The target is a glyoxalase-like domain-containing protein. Its binding site is a stretch of beta strands and neighbouring loops, with a mix of hydrophobic, polar and charged side chains.

Target sequence: MHKSRLGDLVIDCQGGNIDDHAAFWAGALGRTVEEKPKSPRYRRLYGKEGEIGILLQLVEHAPRVHLDIEADNPDREVERLETLGATIVSKLDRWTVMQATSGHRFCVVHPQLPGFEDAATEWDT

The starting design is a helical minibinder of 66 residues: SPFQDYAPDPEGSARHIANDMLGLIEGDTPESRAKLRELLAFLAAHKDRSPDLAVAYRMTKEKLAQ

In silico complex, binder last:
């Protein structure tokens, strides 16, 4: 038995100025940009309470969007997702990169955002 | 290199570094390989800071040897 939920939607931005990217997406989505970023390479866009997390990241690869699935037991969640047809791309110490049956890459991570226990789905398997 | 942006806290950014690396490996272009060479230099300096950075270093090095 374990829990998981959708955590962040991550917007991978190839090059350019991260603050320009953040201004565009914050305007498009009606969100606000974090005021004191901890890194020059990512920006969080704050929404209303209960909305999914949105994180922008400067990357050097082609632009894409990927999802982070939060799980209290990532190994159990990876096994569950494999039964749905996902495959492991890379298993790292504290997270796993997977590929969905649609071809989209996504990450399975430990909880990053507040409210995990209340919002997460419990899986009996 | 753009990867020097991670230098203040490479361990805390290890997940983002690894995801960038995997996107570059998937791209498999001369431009992606040039970026992987820049990443390799960064990782060589920081690989001992966490197991994840060490894995990223080995994967980047292996890809560039192909």
């Amino acid at each position: 038995m374990h829990k998981s939920r959708l955590g962040d939607l991550v917007i991978d931005c190839q090059g350019g100025n991260i603050d320009d990217h953040a201004a565009f997406w914050a305007g498009a989505l009606g969100r606000t940009v974090e005021e004191k970023p901890k890194s020059p390479r990512y920006r969080r866009l704050y929404g209303k309470e209960g909305e999914i997390g949105i994180l922008l990241q400067l990357v050097e690869h082609a632009p894409r969007v990927h999802l982070d699935i939060e799980a209290d037991n990532p190994d159990r969640e990876v096994e569950r997702l494999e039964t749905l047809g996902a495959t492991i791309v890379s298993k790292l110490d504290r997270w796993t990169v997977m590929q969905a049956t649609s071809g989209h890459r996504f990450c399975v991570v430990h909880p990053q955002l507040p409210g995990f226990e209340d919002a997460a789905t419990e899986w009996d398997t | 290199s753009p990867f020097q942006d991670y230098a203040p806290d490479p361990e805390g950014s290890a997940r983002h570094i690894a995801n960038d690396m995997l996107g570059l490996i998937e791209g498999d272009t001369p431009e992606s390989r040039a970026k992987l060479r820049e990443l390799l230099a960064f990782l060589a300096a920081h690989k001992d800071r966490s197991p994840d950075l060490a894995v990223a270093y080995r994967m980047t090095k292996e890809k560039l040897a192909q």

Every structure and outcome here is computed rather than measured, so real binding may differ. Each mutant carries one swap and is compared with the reference, meaning the best design so far, which at first is the starting design.

## Mutant 1: L24Y

Leu24, on the binder's second helix, rests against the target's loop residues Glu60 and His61. The L24Y mutant is predicted to perform far worse than the reference. The model cannot place it on the target with confidence, so there are no new contacts to read. Tyrosine may be too long for the space beside this loop.

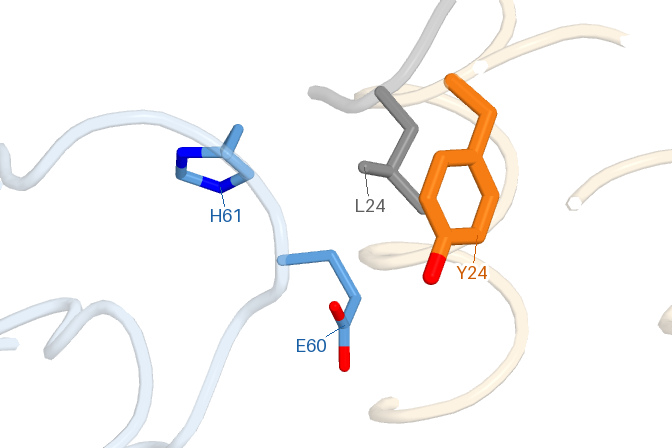
L24Y is shown with the old side chain in gray, the new one in orange, and target residues Glu60 and His61 in blue. Dashes in these pictures mark polar contacts in a single prediction; the text counts only contacts that most of the models share.

## Mutant 2: D20A

Asp20, also on helix 2, forms a salt bridge with the target's Arg41, touches Val59 and Glu60, and hydrogen-bonds to the Glu60 backbone. Per the model, binding after D20A moves sharply downward. No reliable complex emerges. Alanine has neither a charge nor a side-chain hydrogen bond acceptor, and that loss probably outweighs any relief of repulsion from the acidic Glu60.

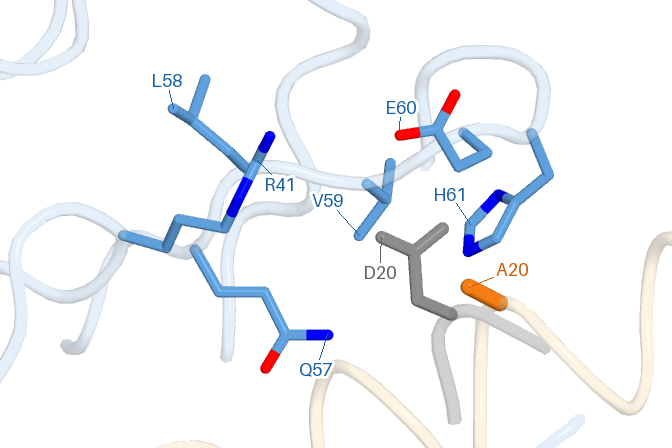
D20A is shown with target residues Arg41, Val59 and Glu60.

## Mutant 3: D20L

Leucine keeps roughly the branched shape of the binder's Asp20, but puts hydrocarbon where a carboxylate meets the target's Arg41 and Glu60 backbone. The prediction for D20L is a much worse binder. Its position on the target is uncertain, but the result suggests that shape cannot stand in for aspartate's polar chemistry.

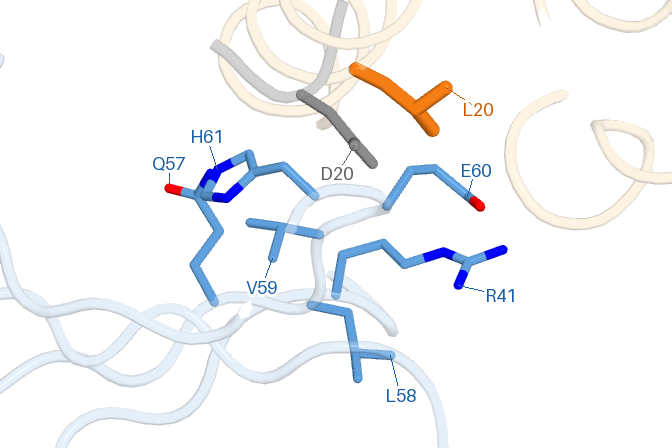
D20L appears beside the target's Arg41, Val59 and Glu60.

## Mutant 4: P2W

Pro2, at the start of the binder's first helix, touches the target's Glu60 and makes a backbone hydrogen bond to Arg41. If you make P2W, predicted binding goes down. There is no dependable structure to explain why. Proline often suits the first turn of a helix, and a bulky tryptophan may unsettle that end.

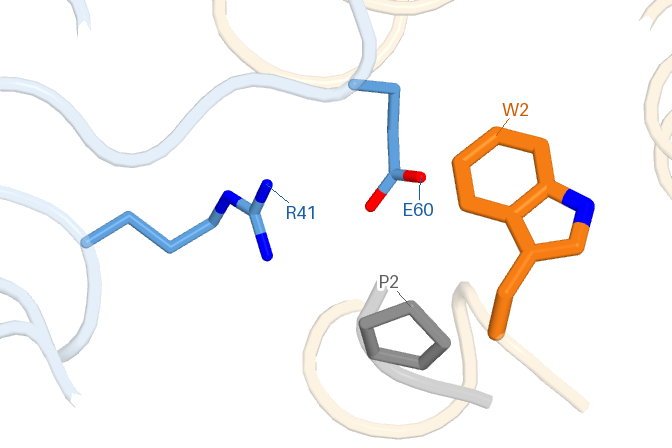
P2W is shown with target residues Arg41 and Glu60.

## Mutant 5: A18F

Ala18, on binder helix 2, lies against the target's Trp95. After A18F, the binder is expected to hold on far more tightly than the reference does.

Phe18 keeps the Trp95 contact and also reaches Ser90 and Leu92. The ring likely covers a largely hydrophobic patch that a methyl group leaves exposed, and burying such surface is generally favourable. The gain comes even though the binder's Glu26 loses its salt bridge to the target's Arg64. A18F is carried forward in the new reference.

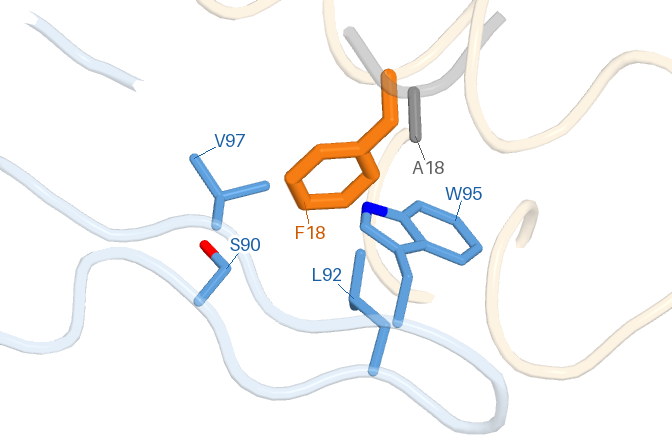
A18F is shown among target residues Ser90, Leu92, Trp95 and Val97.

## Mutant 6: L22W

One helical turn along, the binder's Leu22 now sits on the target's strand residues Val89 and Val97. Swapped into the reference, L22W impairs predicted binding.

Trp22 keeps Val89 but trades Val97 for Arg105, and the binder's Phe18 loses touch with the target's Ser90. New hydrogen bonds from binder Asn19 to target Asp12 and Gln57 do not make up the difference. The large indole may be unable to settle against Val97.

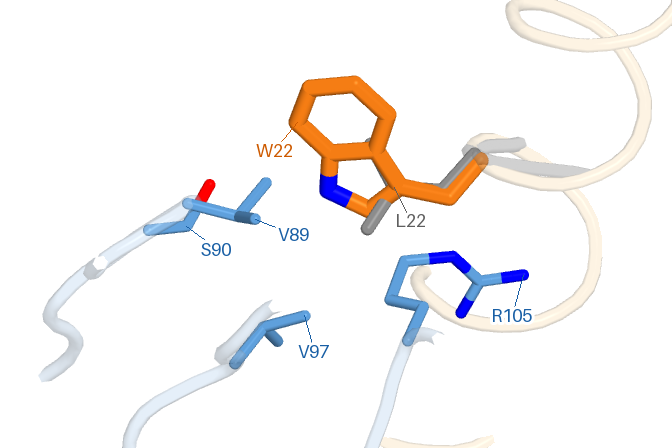
L22W appears with the target's Val89, Ser90, Val97 and Arg105.

## Mutant 7: F3P

Phe3, in binder helix 1, leans on the target's Glu60. In the model, the F3P mutant performs far worse than the reference. Its bound arrangement is unresolved. Proline removes the aromatic surface and constrains the backbone right after Pro2, and either could be responsible.

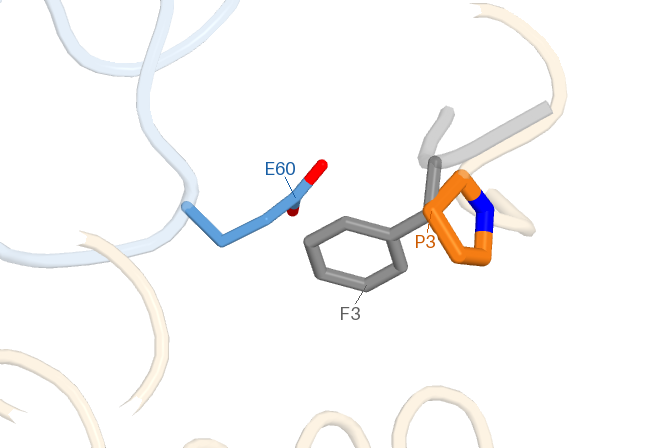
F3P is shown beside target residue Glu60.

## Mutant 8: F3R

This swap replaces the same binder ring, next to the target's Glu60, with a flexible, positive arginine. Computed binding after F3R moves steeply downward. The model finds no convincing placement, so there is no evidence of a salt bridge to Glu60. Together with F3P, this suggests that the phenylalanine itself matters, perhaps for the binder's own fold as well as the interface.

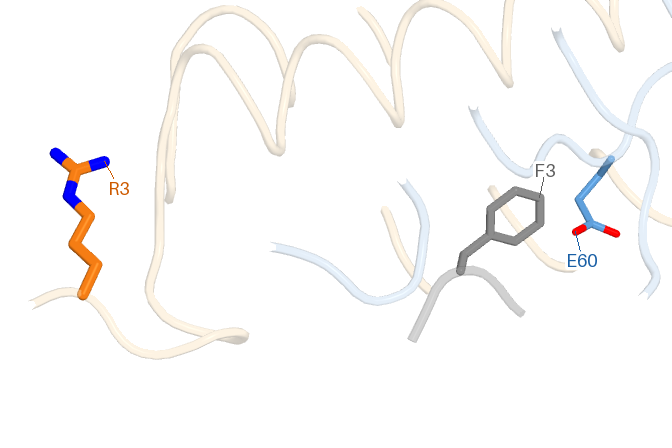
F3R is overlaid on the earlier design's pose, next to target residue Glu60.

## Mutant 9: D5H

Asp5, on binder helix 1, touches the target's Pro40 and forms a salt bridge with Arg41. D5H comes out as a worse binder in the prediction.

His5 still touches and hydrogen-bonds to Arg41, but the salt bridge and Pro40 contact are gone. The binder's Pro2 and Tyr6 also lose their hold on Arg41. Aspartate's charge may help position that arginine for its other partners.

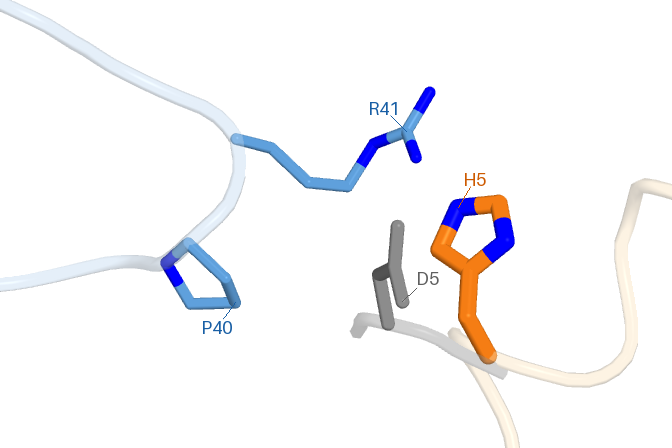
D5H is shown with target residues Pro40 and Arg41.

## Mutant 10: D20Y

In the reference, binder Asp20 still pairs with the target's Arg41, touches Val59 and bonds to the Glu60 backbone. Make D20Y, and modelled binding goes down a long way. No trustworthy contacts can be assigned. Tyrosine can hydrogen-bond, but its hydroxyl is neutral and probably reaches too far to replace the short carboxylate.

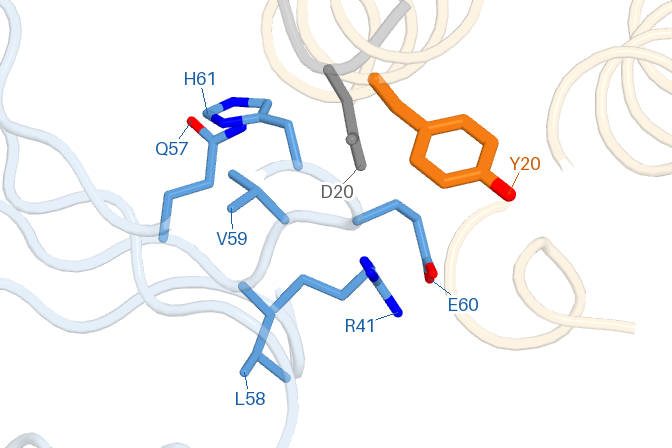
D20Y appears with the target's Arg41, Val59 and Glu60.

## Mutant 11: L24Y with Phe18 present

L24Y returns, now in a binder carrying A18F, where Leu24 still lies against the target's Glu60 and His61. After the swap, the binder is predicted to hold on far more loosely than the reference does. Again it has no well-defined place on the target. The same result in both backgrounds points to a local problem with tyrosine.

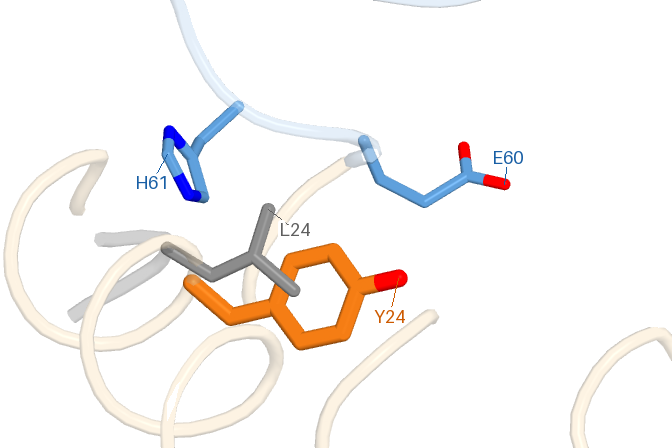
L24Y is shown beside target residues Glu60 and His61.

## Mutant 12: L22F

Here phenylalanine replaces binder Leu22, which contacts the target's Val89 and Val97. Swapped into the reference, L22F leaves predicted binding about the same.

Phe22 keeps both valines and adds Arg105. As with L22W, binder Asn19 gains hydrogen bonds to target Asp12 and Gln57, while binder Phe18 loses Ser90. Since those changes are shared, keeping Val97 may be what separates phenylalanine from tryptophan. The reference retains Leu22.

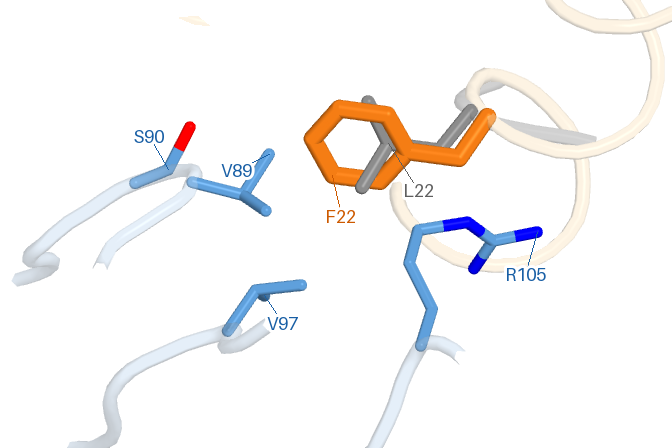
L22F is shown with target residues Val89, Ser90, Val97 and Arg105.

## Mutant 13: F18D

The binder's Phe18 spans the target's Ser90, Leu92 and Trp95. The F18D mutant is computed to perform far worse than the reference.

Asp18 hydrogen-bonds to Ser90 and touches Leu92, but loses Trp95. Elsewhere, binder Asn19 and Glu26 gain polar contacts, while Pro2, Asp5 and Arg15 give up some of their interactions. Placing a charge against a greasy patch likely costs more than the new hydrogen bond repays.

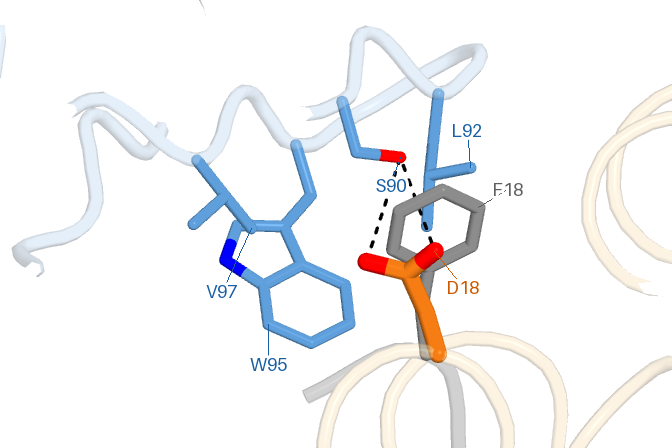
F18D appears among the target's Ser90, Leu92, Trp95 and Val97.

## Mutant 14: F18S

Serine puts a small, neutral hydroxyl where the binder's Phe18 ring meets the target's Ser90, Leu92 and Trp95. Per the model, binding after F18S moves far downward. The complex is too uncertain to inspect. Because serine is uncharged, the loss of hydrophobic bulk is the simplest explanation that covers both F18S and F18D.

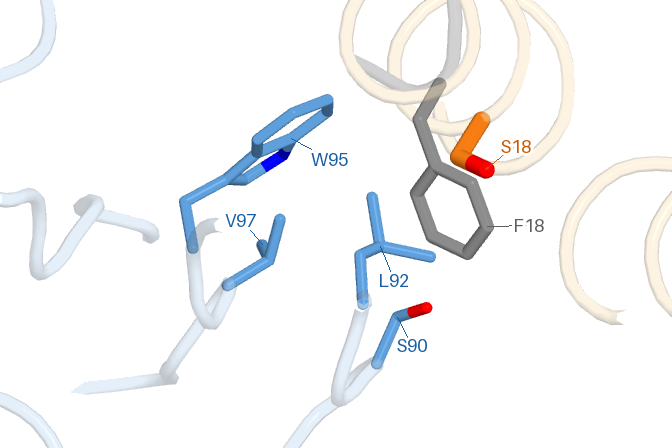
F18S is shown with target residues Ser90, Leu92, Trp95 and Val97.

## Mutant 15: H16F

His16, on binder helix 2, rests on the target's Tyr42 and Gln57, with side-chain and backbone hydrogen bonds to Gln57. The prediction for H16F is a better binder.

Phe16 gives up the side-chain hydrogen bond, keeps the other contacts and reaches Leu55. Binder Asn19 also gains hydrogen bonds to target Asp12 and Gln57. Those appear without a net benefit in the position 22 mutants, so a nonpolar ring beside Tyr42 and Leu55 is the likelier cause. H16F joins A18F in the reference.

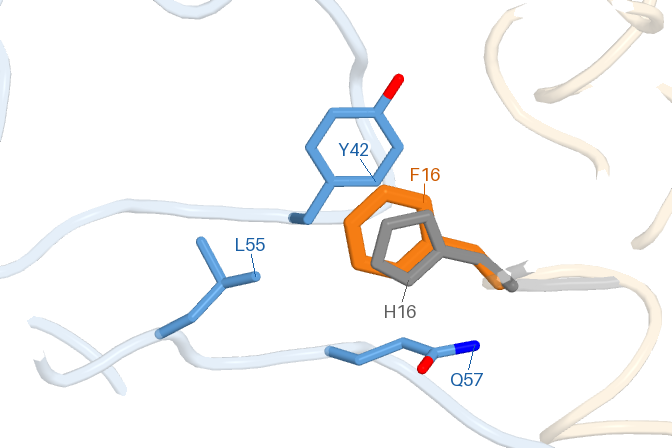
H16F is shown with target residues Tyr42, Leu55 and Gln57.

## Mutant 16: R15K

Next door, binder Arg15 forms a salt bridge with the target's Asp68 and lies along Trp95 and Val109. If you make R15K, predicted binding goes up.

Lys15 preserves those interactions and adds Cys107, while binder Asp20 loses some packing against target Glu60. Lysine's slimmer tip may fit better among the hydrophobic residues while delivering the same charge. The reference now carries R15K too.

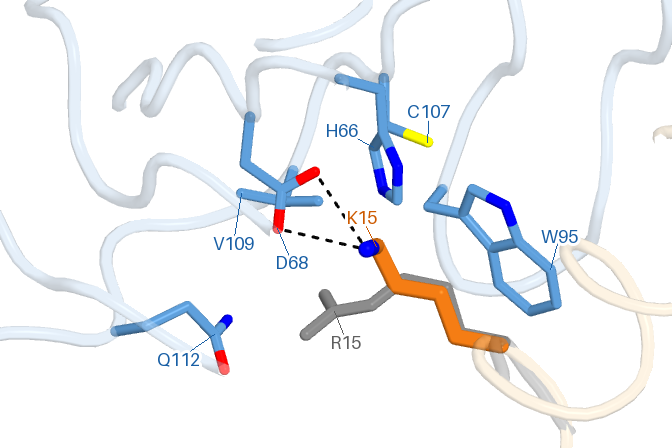
R15K appears with the target's Asp68, Trp95, Cys107 and Val109.

## Mutant 17: D5Y

Tyrosine replaces binder Asp5, which touches the target's Pro40 and pairs with Arg41. After D5Y, the binder is expected to hold on more loosely than the reference does.

Tyr5 touches both residues but cannot form the salt bridge. Binder Phe18 gains contact with target Val97, and binder Asp20 now sits close to the like-charged target Glu60. As with D5H, the missing negative charge is the probable cause.

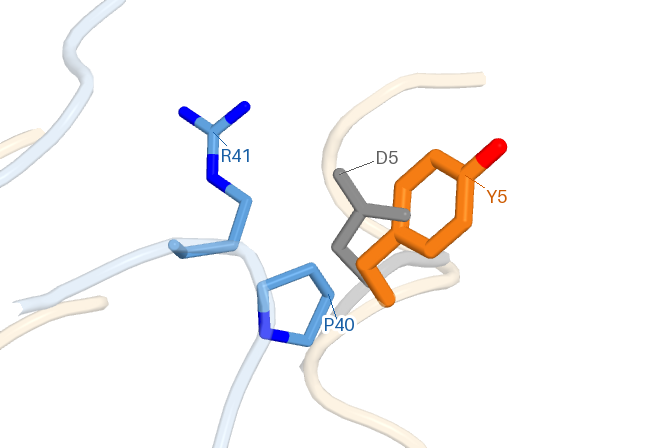
D5Y is shown beside target residues Pro40 and Arg41.

## Mutant 18: K15G

Glycine removes the binder's Lys15 side chain, which pairs with the target's Asp68 and contacts Trp95, Cys107 and Val109. Swapped into the reference, K15G severely impairs modelled binding.

Gly15 only grazes Leu92 and Trp95. The binder shifts on the target, and its Asp5 and Tyr6 lose contacts while Asp20, Leu22 and Lys35 gain some. Lysine likely acts as an anchor, and glycine may also destabilise the helix.

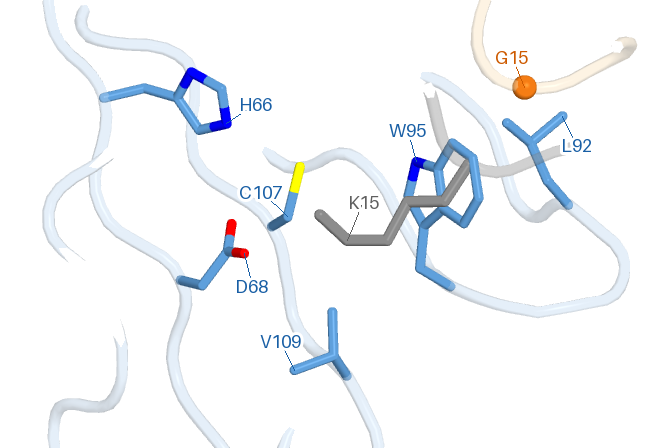
K15G is shown with target residues Asp68, Leu92, Trp95, Cys107 and Val109.

## Mutant 19: D20F

This swap puts a nonpolar ring in place of binder Asp20, the partner of the target's Arg41, Val59 and Glu60 backbone. The D20F mutant is predicted to perform far worse than the reference. It yields no credible bound structure. Like alanine, leucine and tyrosine, phenylalanine lacks the carboxylate that this spot appears to need.

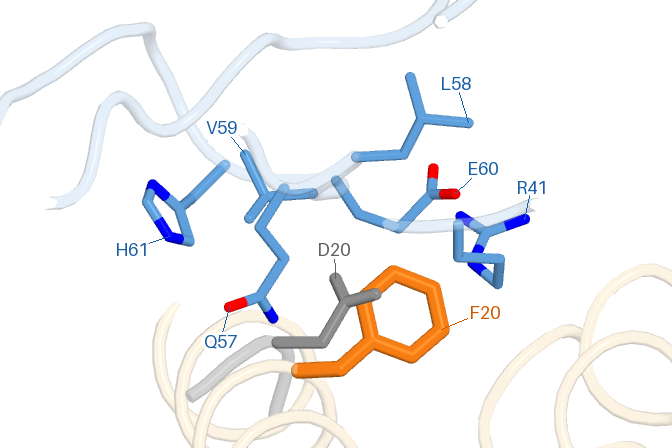
D20F appears beside the target's Arg41, Val59 and Glu60.

## The best design

The top-ranked design combines A18F, H16F and R15K. It is predicted to bind far better than the start, and its interface is modelled with confidence.

Final sequence: SPFQDYAPDPEGSAKFIFNDMLGLIEGDTPESRAKLRELLAFLAAHKDRSPDLAVAYRMTKEKLAQ

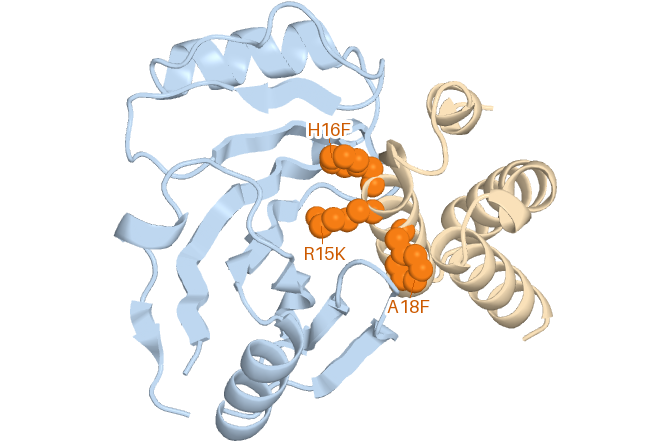
The final complex has the target in pale blue and the binder in pale orange, with side chains that differ from the start as orange spheres.

## What this target wants

The predictions favor a binder whose second helix lays hydrophobic side chains across the site and places charges precisely. Phenylalanine at binder position 18 covers the target's Leu92 and Trp95, where alanine, serine and aspartate all rank far lower. Phenylalanine at 16 suits the target's Tyr42 and Leu55. At 15, the model prefers a long, positive side chain reaching target Asp68, with lysine ahead of arginine and glycine far behind.

Around the target's Arg41, the predictions favor aspartate at binder positions 5 and 20. Position 20, which also bonds to the target's Glu60 backbone, is the more sensitive: every uncharged replacement tried there brings a large predicted loss.

Extra bulk is not favored everywhere. Binder position 22 accepts leucine or phenylalanine against target Val97, but does worse with tryptophan. Beside the target's Glu60 loop, the predictions favor keeping the binder's Pro2, Phe3 and Leu24, and avoiding tryptophan at 2, proline or arginine at 3, and tyrosine at 24.